The surface covered by the binder in these notes is one face of NEDD8, a small ubiquitin-like protein best known for being attached to cullin proteins. The middle of that face is largely apolar, a patch of aliphatic side chains on neighboring strands. Around it lie a loop with exposed backbone, several positively charged side chains, and a flexible tail. The binder is a nanobody, a single antibody domain that reaches its target mainly through three loops, CDR1, CDR2 and CDR3.

Target, NEDD8: MLIKVKTLTGKEIEIDIEPTDKVERIKERVEEKEGIPPQQQRLIYSGKQMNDEKTAADYKIQGGSVLHLVLALRGGVARP
Starting nanobody: EVQLVESGGGLVQAGGSLRLSCVASGITISNHAMAWYRQPPGNERDWVATIIGGETFYADSVKGRFTVSRDNAKNTLYLQMNSLEPEDTATYYCWDINEEIWGQGTLVTVSS

Predicted complex (target, then binder):
Amino acid sequence: MLIKVKTLTGKEIEIDIEPTDKVERIKERVEEKEGIPPQQQRLIYSGKQMNDEKTAADYKIQGGSVLHLVLALRGGVARP
Amino acid sequence: EVQLVESGGGLVQAGGSLRLSCVASGITISNHAMAWYRQPPGNERDWVATIIGGETFYADSVKGRFTVSRDNAKNTLYLQMNSLEPEDTATYYCWDINEEIWGQGTLVTVSS
Repeated sequence: MLIKVKTLTGKEIEIDIEPTDKVERIKERVEEKEGIPPQQQRLIYSGKQMNDEKTAADYKIQGGSVLHLVLALRGGVARP
Repeated sequence: EVQLVESGGGLVQAGGSLRLSCVASGITISNHAMAWYRQPPGNERDWVATIIGGETFYADSVKGRFTVSRDNAKNTLYLQMNSLEPEDTATYYCWDINEEIWGQGTLVTVSS
């Protein structure tokens, strides 16, 4: 099924996934398209941040669903 | 240093309202994805609301009663809580999804 992934800058990409795909696998699909390592990705669906170990079906994701992609900052907070 | 500091919690009667604030320092949150979570006594943290760009999202249990917003000039995230119920009793935490940092929490107690 085709879903959309939207960034904070408004860029949208399409990826093809299965209901049984784990969130980690969805992040790998995003990496294939955008070159962003999965460990830097935060995926959000309907406002809820997604767990890597859950599946698309666990979040009730369907064809045409829109996920939000938020990029992690490496190492958390920088100190002065 | 980066900090999120929540405030505005307290004791309120059922049916009442509170407005929580989360002030950010050391970062600008205007272009961040931000969320509110809550932890009822003796339970896990539960998702409450998220603001991403110009879009807002809510857990079913709070839809129509809670409103998340932000004031970019004050670098502050808000949660307006109306029609409060005893089940809303929890410590409320601000979460920056980009930075992966929590605030220290503010306690909300809703009495019958």

Residues are numbered sequentially along each chain, not by an antibody scheme. The structures and the changes in binding described here are all computed by models; none was measured.

In the starting design, CDR2 and CDR3 did most of the work. I52 of the binder lay against I44 and H68 of the target, and F57 covered S46, G47 and H68. T50 and W47 both hydrogen-bonded to the backbone of G47. From CDR3, I97 packed against R42 and I44, E100 formed a salt bridge with R42, W95 hydrogen-bonded to Q49, and N98 sat over V70. Each design below changed the best design so far, and replaced it only if predicted to bind better.

The first mutation was N98M, in CDR3. Relative to the starting design, N98M was predicted to strengthen the association with the target, so it was carried forward. N98 had packed on V70 of the target and paired with L73, backbone to backbone. M98 kept both contacts and added packing on L8 and L73, while A33 of the binder lost its contact with V70. A likely reason is that a long apolar side chain suits these aliphatic neighbors better than a polar amide.

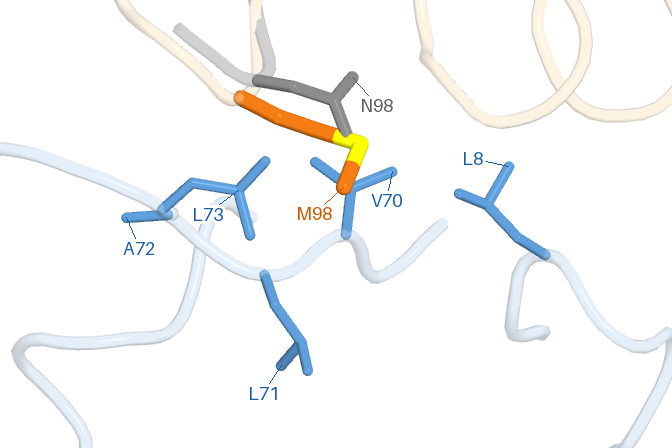
Close-up of N98M, with the old side chain in gray, the new one in orange, and target residues including L8, V70 and L73 in blue. The close-ups each come from a single predicted structure, whose polar contacts are dashed; only those that persist from model to model count as bonds in the text.

The next design combined two CDR2 mutations, T50S+G53L. The predicted effect on binding was unfavorable, and the best design so far stayed in place. S50 kept the hydrogen bond to the backbone of G47 and the packing there. L53 packed on K6 and L8 of the target, where G53 had only grazed L8. Elsewhere, E55 of the binder lost its salt bridge with K6, which may have offset the new apolar contact. With two mutations made together, neither can be blamed from this design alone.

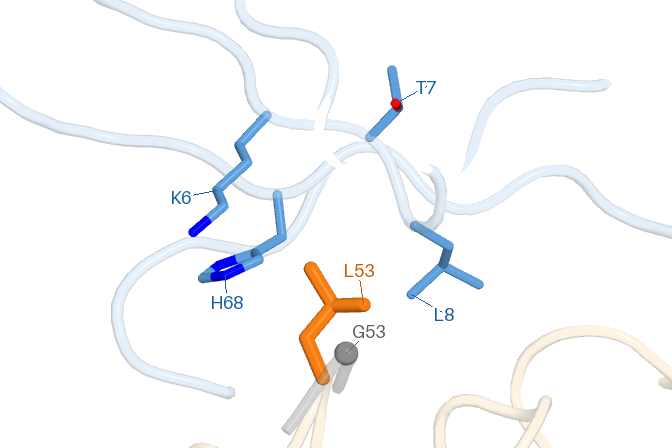
Close-up of G53L, with target residues K6, T7, L8 and H68 drawn.

I97Y, in CDR3, is worth a look, because it was not predicted to move binding to the target; the best design so far was kept. I97 had packed on R42 and I44. Y97 still packed on I44 and gained a side-chain hydrogen bond to the backbone of G47, but gave up its packing on R42. One plausible reading is that the gain and the loss roughly balanced. Tyrosine can do both jobs here, being aromatic and carrying a polar hydroxyl.

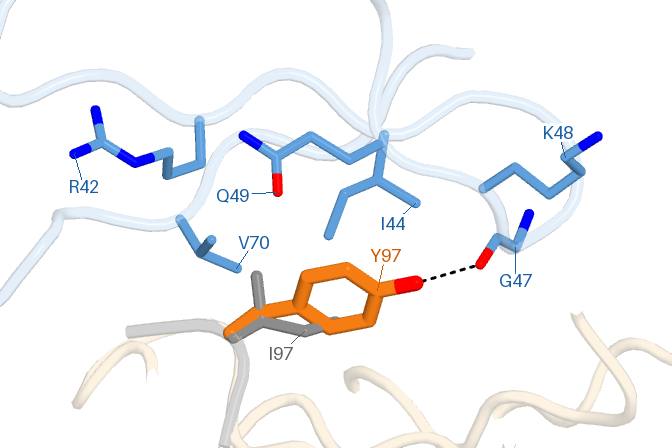
Close-up of I97Y, with target residues including R42, I44 and G47 drawn.

Then came E55R, in CDR2. Binding-wise, the E55R variant was predicted to be badly impaired, and it was dropped. E55 had formed a salt bridge with K6 of the target and a hydrogen bond to H68. The model gave no trustworthy placement for the variant, so the contacts of R55 cannot be read. The charge reversal offers a probable reason: a positive side chain cannot form that salt bridge with a lysine, and would tend to repel it.

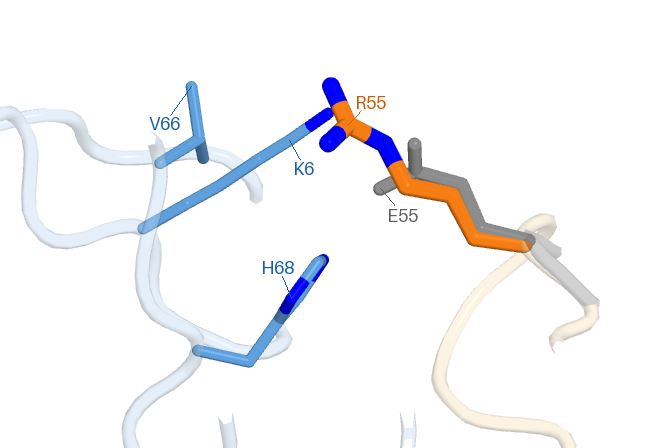
Close-up of E55R, the variant laid onto the earlier design's pose, with target residues K6, V66 and H68 drawn.

N31Y changed a CDR1 residue at the margin of the interface. A note on N31Y: it was predicted to leave affinity for the target about as it was, so the best design so far did not change. N31 had made only slight contact with L8 of the target, and Y31 did no more. The larger aromatic ring found no new partner, which probably explains why so big a change in size mattered so little.

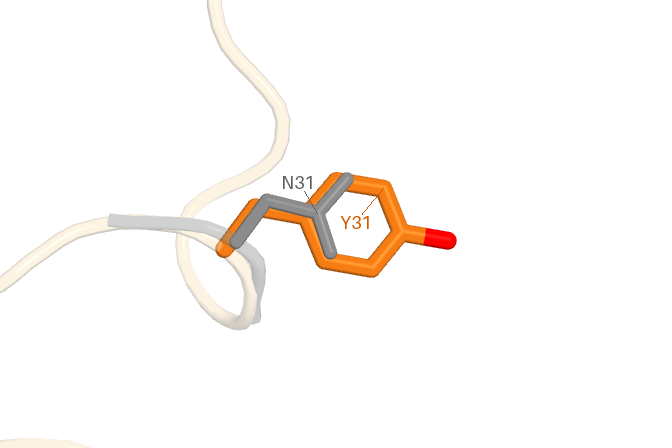
Close-up of N31Y, with no target residue near enough to be drawn.

E99A shortened a CDR3 side chain and removed its charge. Relative to the best design so far, E99A was predicted to strengthen the association with the target, and it became the new best. E99 had packed on L73 of the target; A99 only brushed it. The whole binder also shifted, with A33 regaining V70 and I52 losing I44. A likely contribution is that an acidic group no longer sat against an apolar leucine, though the shift makes the gain hard to pin to one contact.

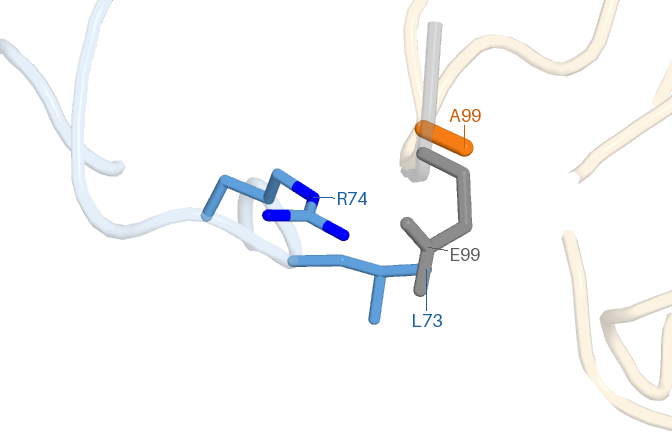
Close-up of E99A, with target residues L73 and R74 drawn.

I52Y put an aromatic ring at the center of CDR2. Its predicted effect on binding was strongly unfavorable, and it was not kept. In the best design so far, I52 packed on L8, H68 and V70 of the target. No reliable placement emerged for the variant, so what Y52 would touch is unknown. The likely trouble is a larger side chain, with a polar hydroxyl, in a space filled by a compact aliphatic one.

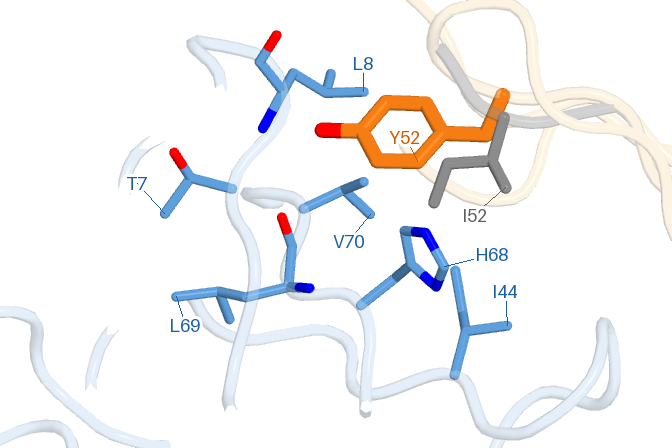
Close-up of I52Y, the variant laid onto the earlier design's pose, with target residues including L8, H68 and V70 drawn.

N31G returned to the CDR1 margin, this time removing the side chain altogether. N31G is worth a look, because it was not predicted to move binding to the target, and the best design so far stayed. Like N31, G31 made only marginal contact with L8. I52 of the binder picked up packing on I44, without any visible benefit in the prediction. Since N31Y had also been neutral, the side chain here probably contributes little.

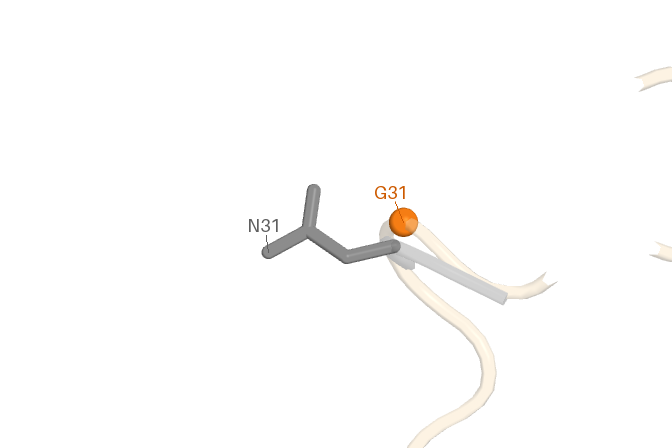
Close-up of N31G, with no target residue near enough to be drawn.

F57W exchanged one aromatic side chain in CDR2 for a larger one. Binding-wise, the F57W variant was predicted to be essentially unchanged, so it was not carried forward. F57 had packed on S46, G47 and H68 of the target, and W57 packed on the same three. I52 also gained contact with I44. The shared aromatic character probably lets either ring cover this spot, the extra size bringing no clear advantage.

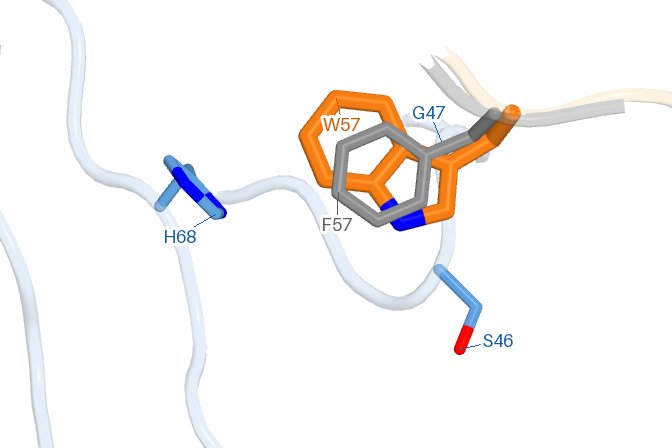
Close-up of F57W, with target residues S46, G47 and H68 drawn.

A33I enlarged a small CDR1 residue facing the apolar patch. A note on A33I: it was predicted to weaken affinity for the target severely, and the best design so far was kept. A33 had packed on V70 alone, whereas I33 packed on L8, I44 and V70. F57, meanwhile, lost its contact with H68. More apolar contact did not mean better predicted binding; perhaps the added bulk crowded its neighbors, with the lost F57 contact as one sign of it.

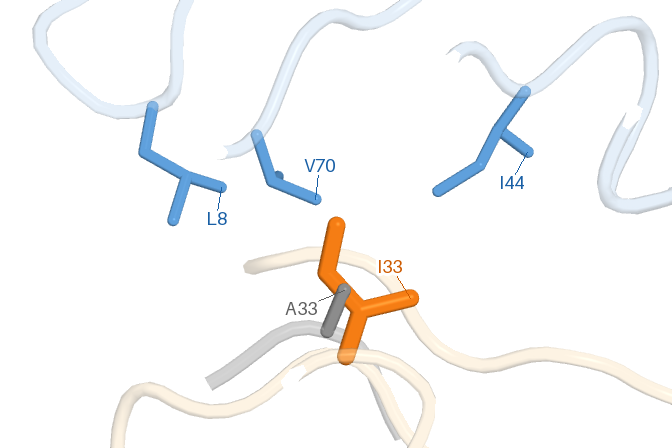
Close-up of A33I, with target residues L8, I44 and V70 drawn.

I52M+E100R paired a CDR2 mutation with one in CDR3. Relative to the best design so far, I52M+E100R was predicted to weaken the association with the target, and it was set aside. M52 packed on I44 and H68 but no longer on L8 or V70. E100 had formed a salt bridge with R42 of the target; R100 packed on R42 with like charge close by, a probable cost. F57 also lost H68, and M98 lost L8. The two mutations' shares cannot be separated.

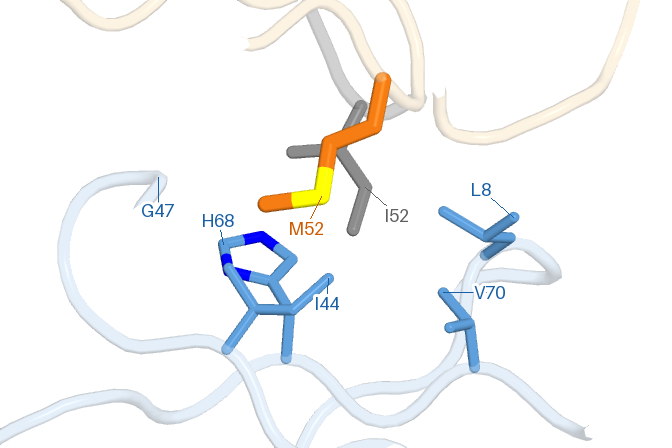
Close-up of I52M, with target residues including L8, I44, H68 and V70 drawn.

I52H tested a polar ring at the same CDR2 position. Its predicted effect on binding was strongly unfavorable, and the best design so far remained. I52 had packed on L8, H68 and V70, but the variant had no dependable placement, so its own contacts are unknown. Histidine is more polar than isoleucine, and so probably a poorer match for the aliphatic residues there.

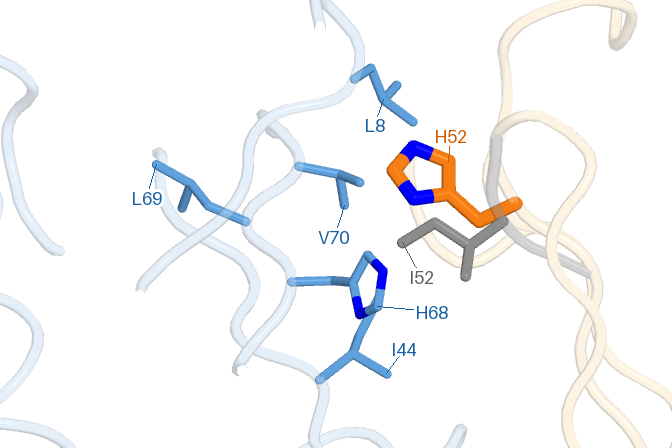
Close-up of I52H, the variant laid onto the earlier design's pose, with target residues including L8, H68 and V70 drawn.

T50S, seen earlier alongside G53L, was now made alone. T50S is worth a look, because it was predicted to impair binding to the target, and so was not adopted. S50 kept both the hydrogen bond to the backbone of G47 and the packing on that residue, and I52 even gained contacts with I44 and G47. The listed contacts therefore do not explain the loss. What is certain is that serine lacks threonine's methyl group. The result also suggests that T50S could have contributed to the weaker prediction for the earlier pair.

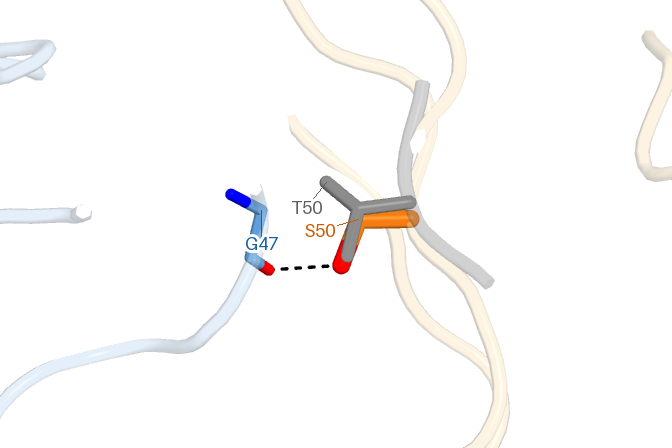
Close-up of T50S, with target residue G47 drawn.

E55Y+F57V changed two CDR2 residues that share H68 of the target. Binding-wise, the E55Y+F57V variant was predicted to be impaired, and it was rejected. Y55 packed on H68 but lost the salt bridge with K6 and the hydrogen bond to H68. V57 kept only S46, losing G47 and H68. W95 also lost its hydrogen bond to Q49, while I52 gained I44. A missing charge and a smaller, non-aromatic side chain may both have hurt, but the pair does not show how much each did.

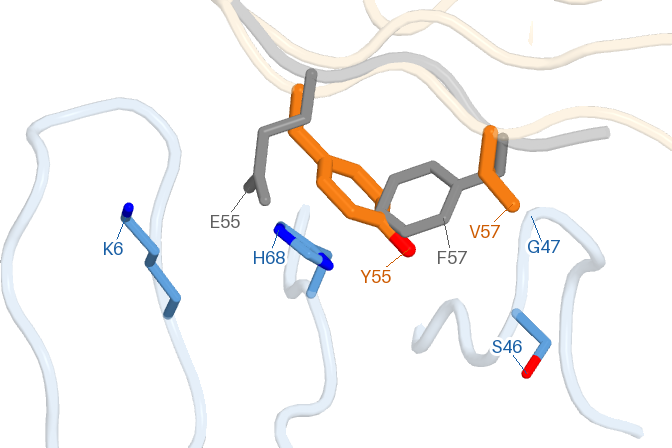
Close-up of E55Y+F57V, with target residues K6, S46, G47 and H68 drawn.

I52R placed a long, positively charged side chain in the middle of CDR2. A note on I52R: it was predicted to weaken affinity for the target severely, and the best design so far was retained. The packing of I52 on L8, H68 and V70 was again the starting point, and again the variant could not be placed with confidence. A charge facing an aliphatic patch is a likely penalty, because it would give up water without an obvious partner.

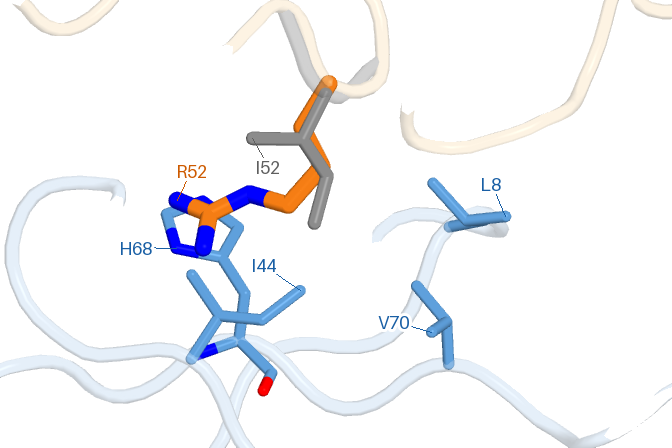
Close-up of I52R, the variant laid onto the earlier design's pose, with target residues L8, I44, H68 and V70 drawn.

W95V replaced a large CDR3 aromatic with a small aliphatic. Relative to the best design so far, W95V was predicted to weaken the association with the target, and it was not kept. W95 had hydrogen-bonded to Q49; V95 held no steady contact with the target. The backbones of I97 and M98 gained hydrogen bonds to R42, while A33 lost V70. Valine's side chain cannot hydrogen-bond, so the lost link to Q49 is a reasonable suspect, one the new bonds apparently did not offset.

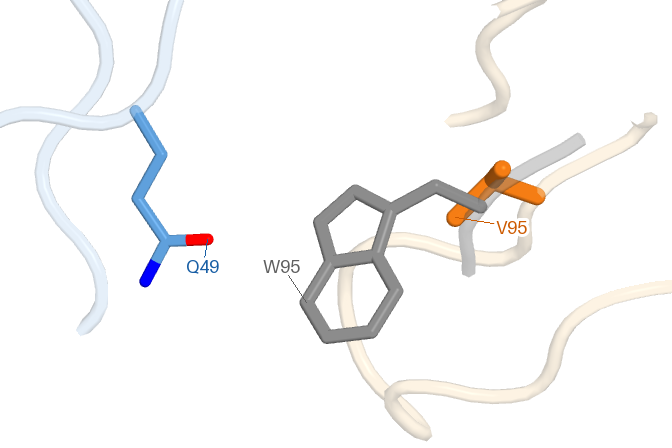
Close-up of W95V, with target residue Q49 drawn.

N31M+E100S joined a CDR1 mutation to one in CDR3. The predicted effect on binding was favorable, and this design became the new best. M31 still made only slight contact with L8. S100 gave up the salt bridge with R42, lightly touching R42 and A78 instead. Elsewhere, W95 packed on R79 and P80 and Y37 packed on P80, while A33 lost V70 and M98 lost L73. The new contacts with the target's tail may have outweighed the lost salt bridge, but neither mutation can be given the credit separately.

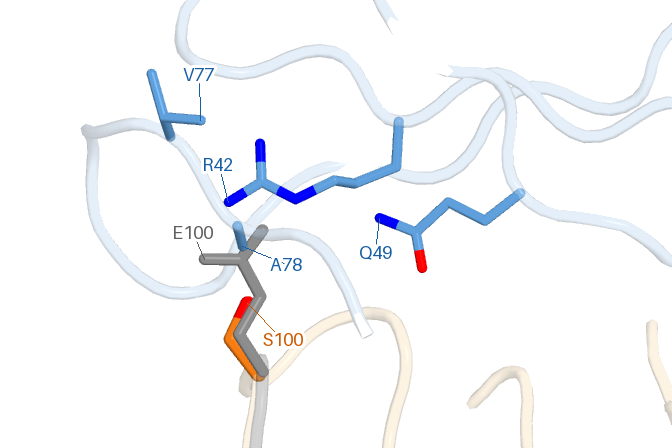
Close-up of E100S, with target residues R42, Q49, V77 and A78 drawn.

That was the last design, and it is the best overall. It carries N31M, N98M, E99A and E100S, and is predicted to bind far better than the starting nanobody.

Final nanobody: EVQLVESGGGLVQAGGSLRLSCVASGITISMHAMAWYRQPPGNERDWVATIIGGETFYADSVKGRFTVSRDNAKNTLYLQMNSLEPEDTATYYCWDIMASIWGQGTLVTVSS

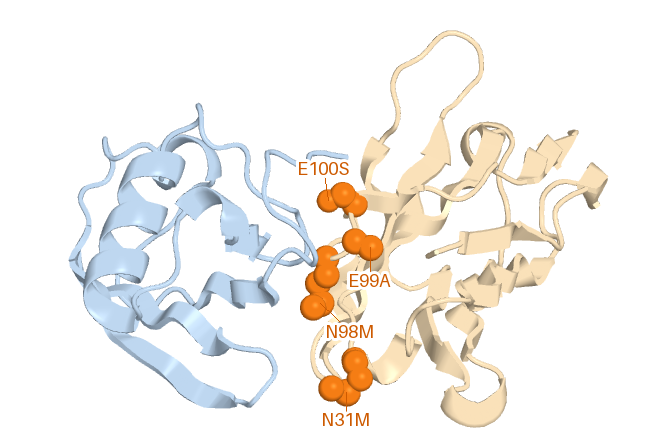
The whole final complex, with the target in pale blue, the binder in pale orange, and the side chains that differ from the start as orange spheres.

What does this target want from a binder? The predictions favor a compact aliphatic side chain at position 52, set against L8 and H68. Tyrosine, histidine and arginine there were all predicted to be far worse; methionine was tried only together with E100R, so its own effect is open. Position 98 favors a long apolar side chain near L8 and V70, while position 33 favors staying small.

Around that center, polar contacts count. Position 55 favors an acid that can pair with K6 and reach H68, and a positive charge there is best avoided. Position 50 favors threonine over serine, for reasons the contacts leave unclear. Position 57 accepts phenylalanine or tryptophan; valine looked poorer, but only alongside E55Y. Position 95 favors tryptophan, which bonds to Q49 and, in the final design, also packs on R79 and P80.

Other positions are more forgiving. Position 97 accepts isoleucine or tyrosine, and position 31 tolerated tyrosine and glycine equally. Near L73, alanine at position 99 was favored over glutamate. At position 100, the salt bridge with R42 seems dispensable, since the best design lacks it, while arginine there is a doubtful choice beside R42. The broader lesson is to match the apolar center in both character and size, and not to judge a mutation by how many contacts it adds.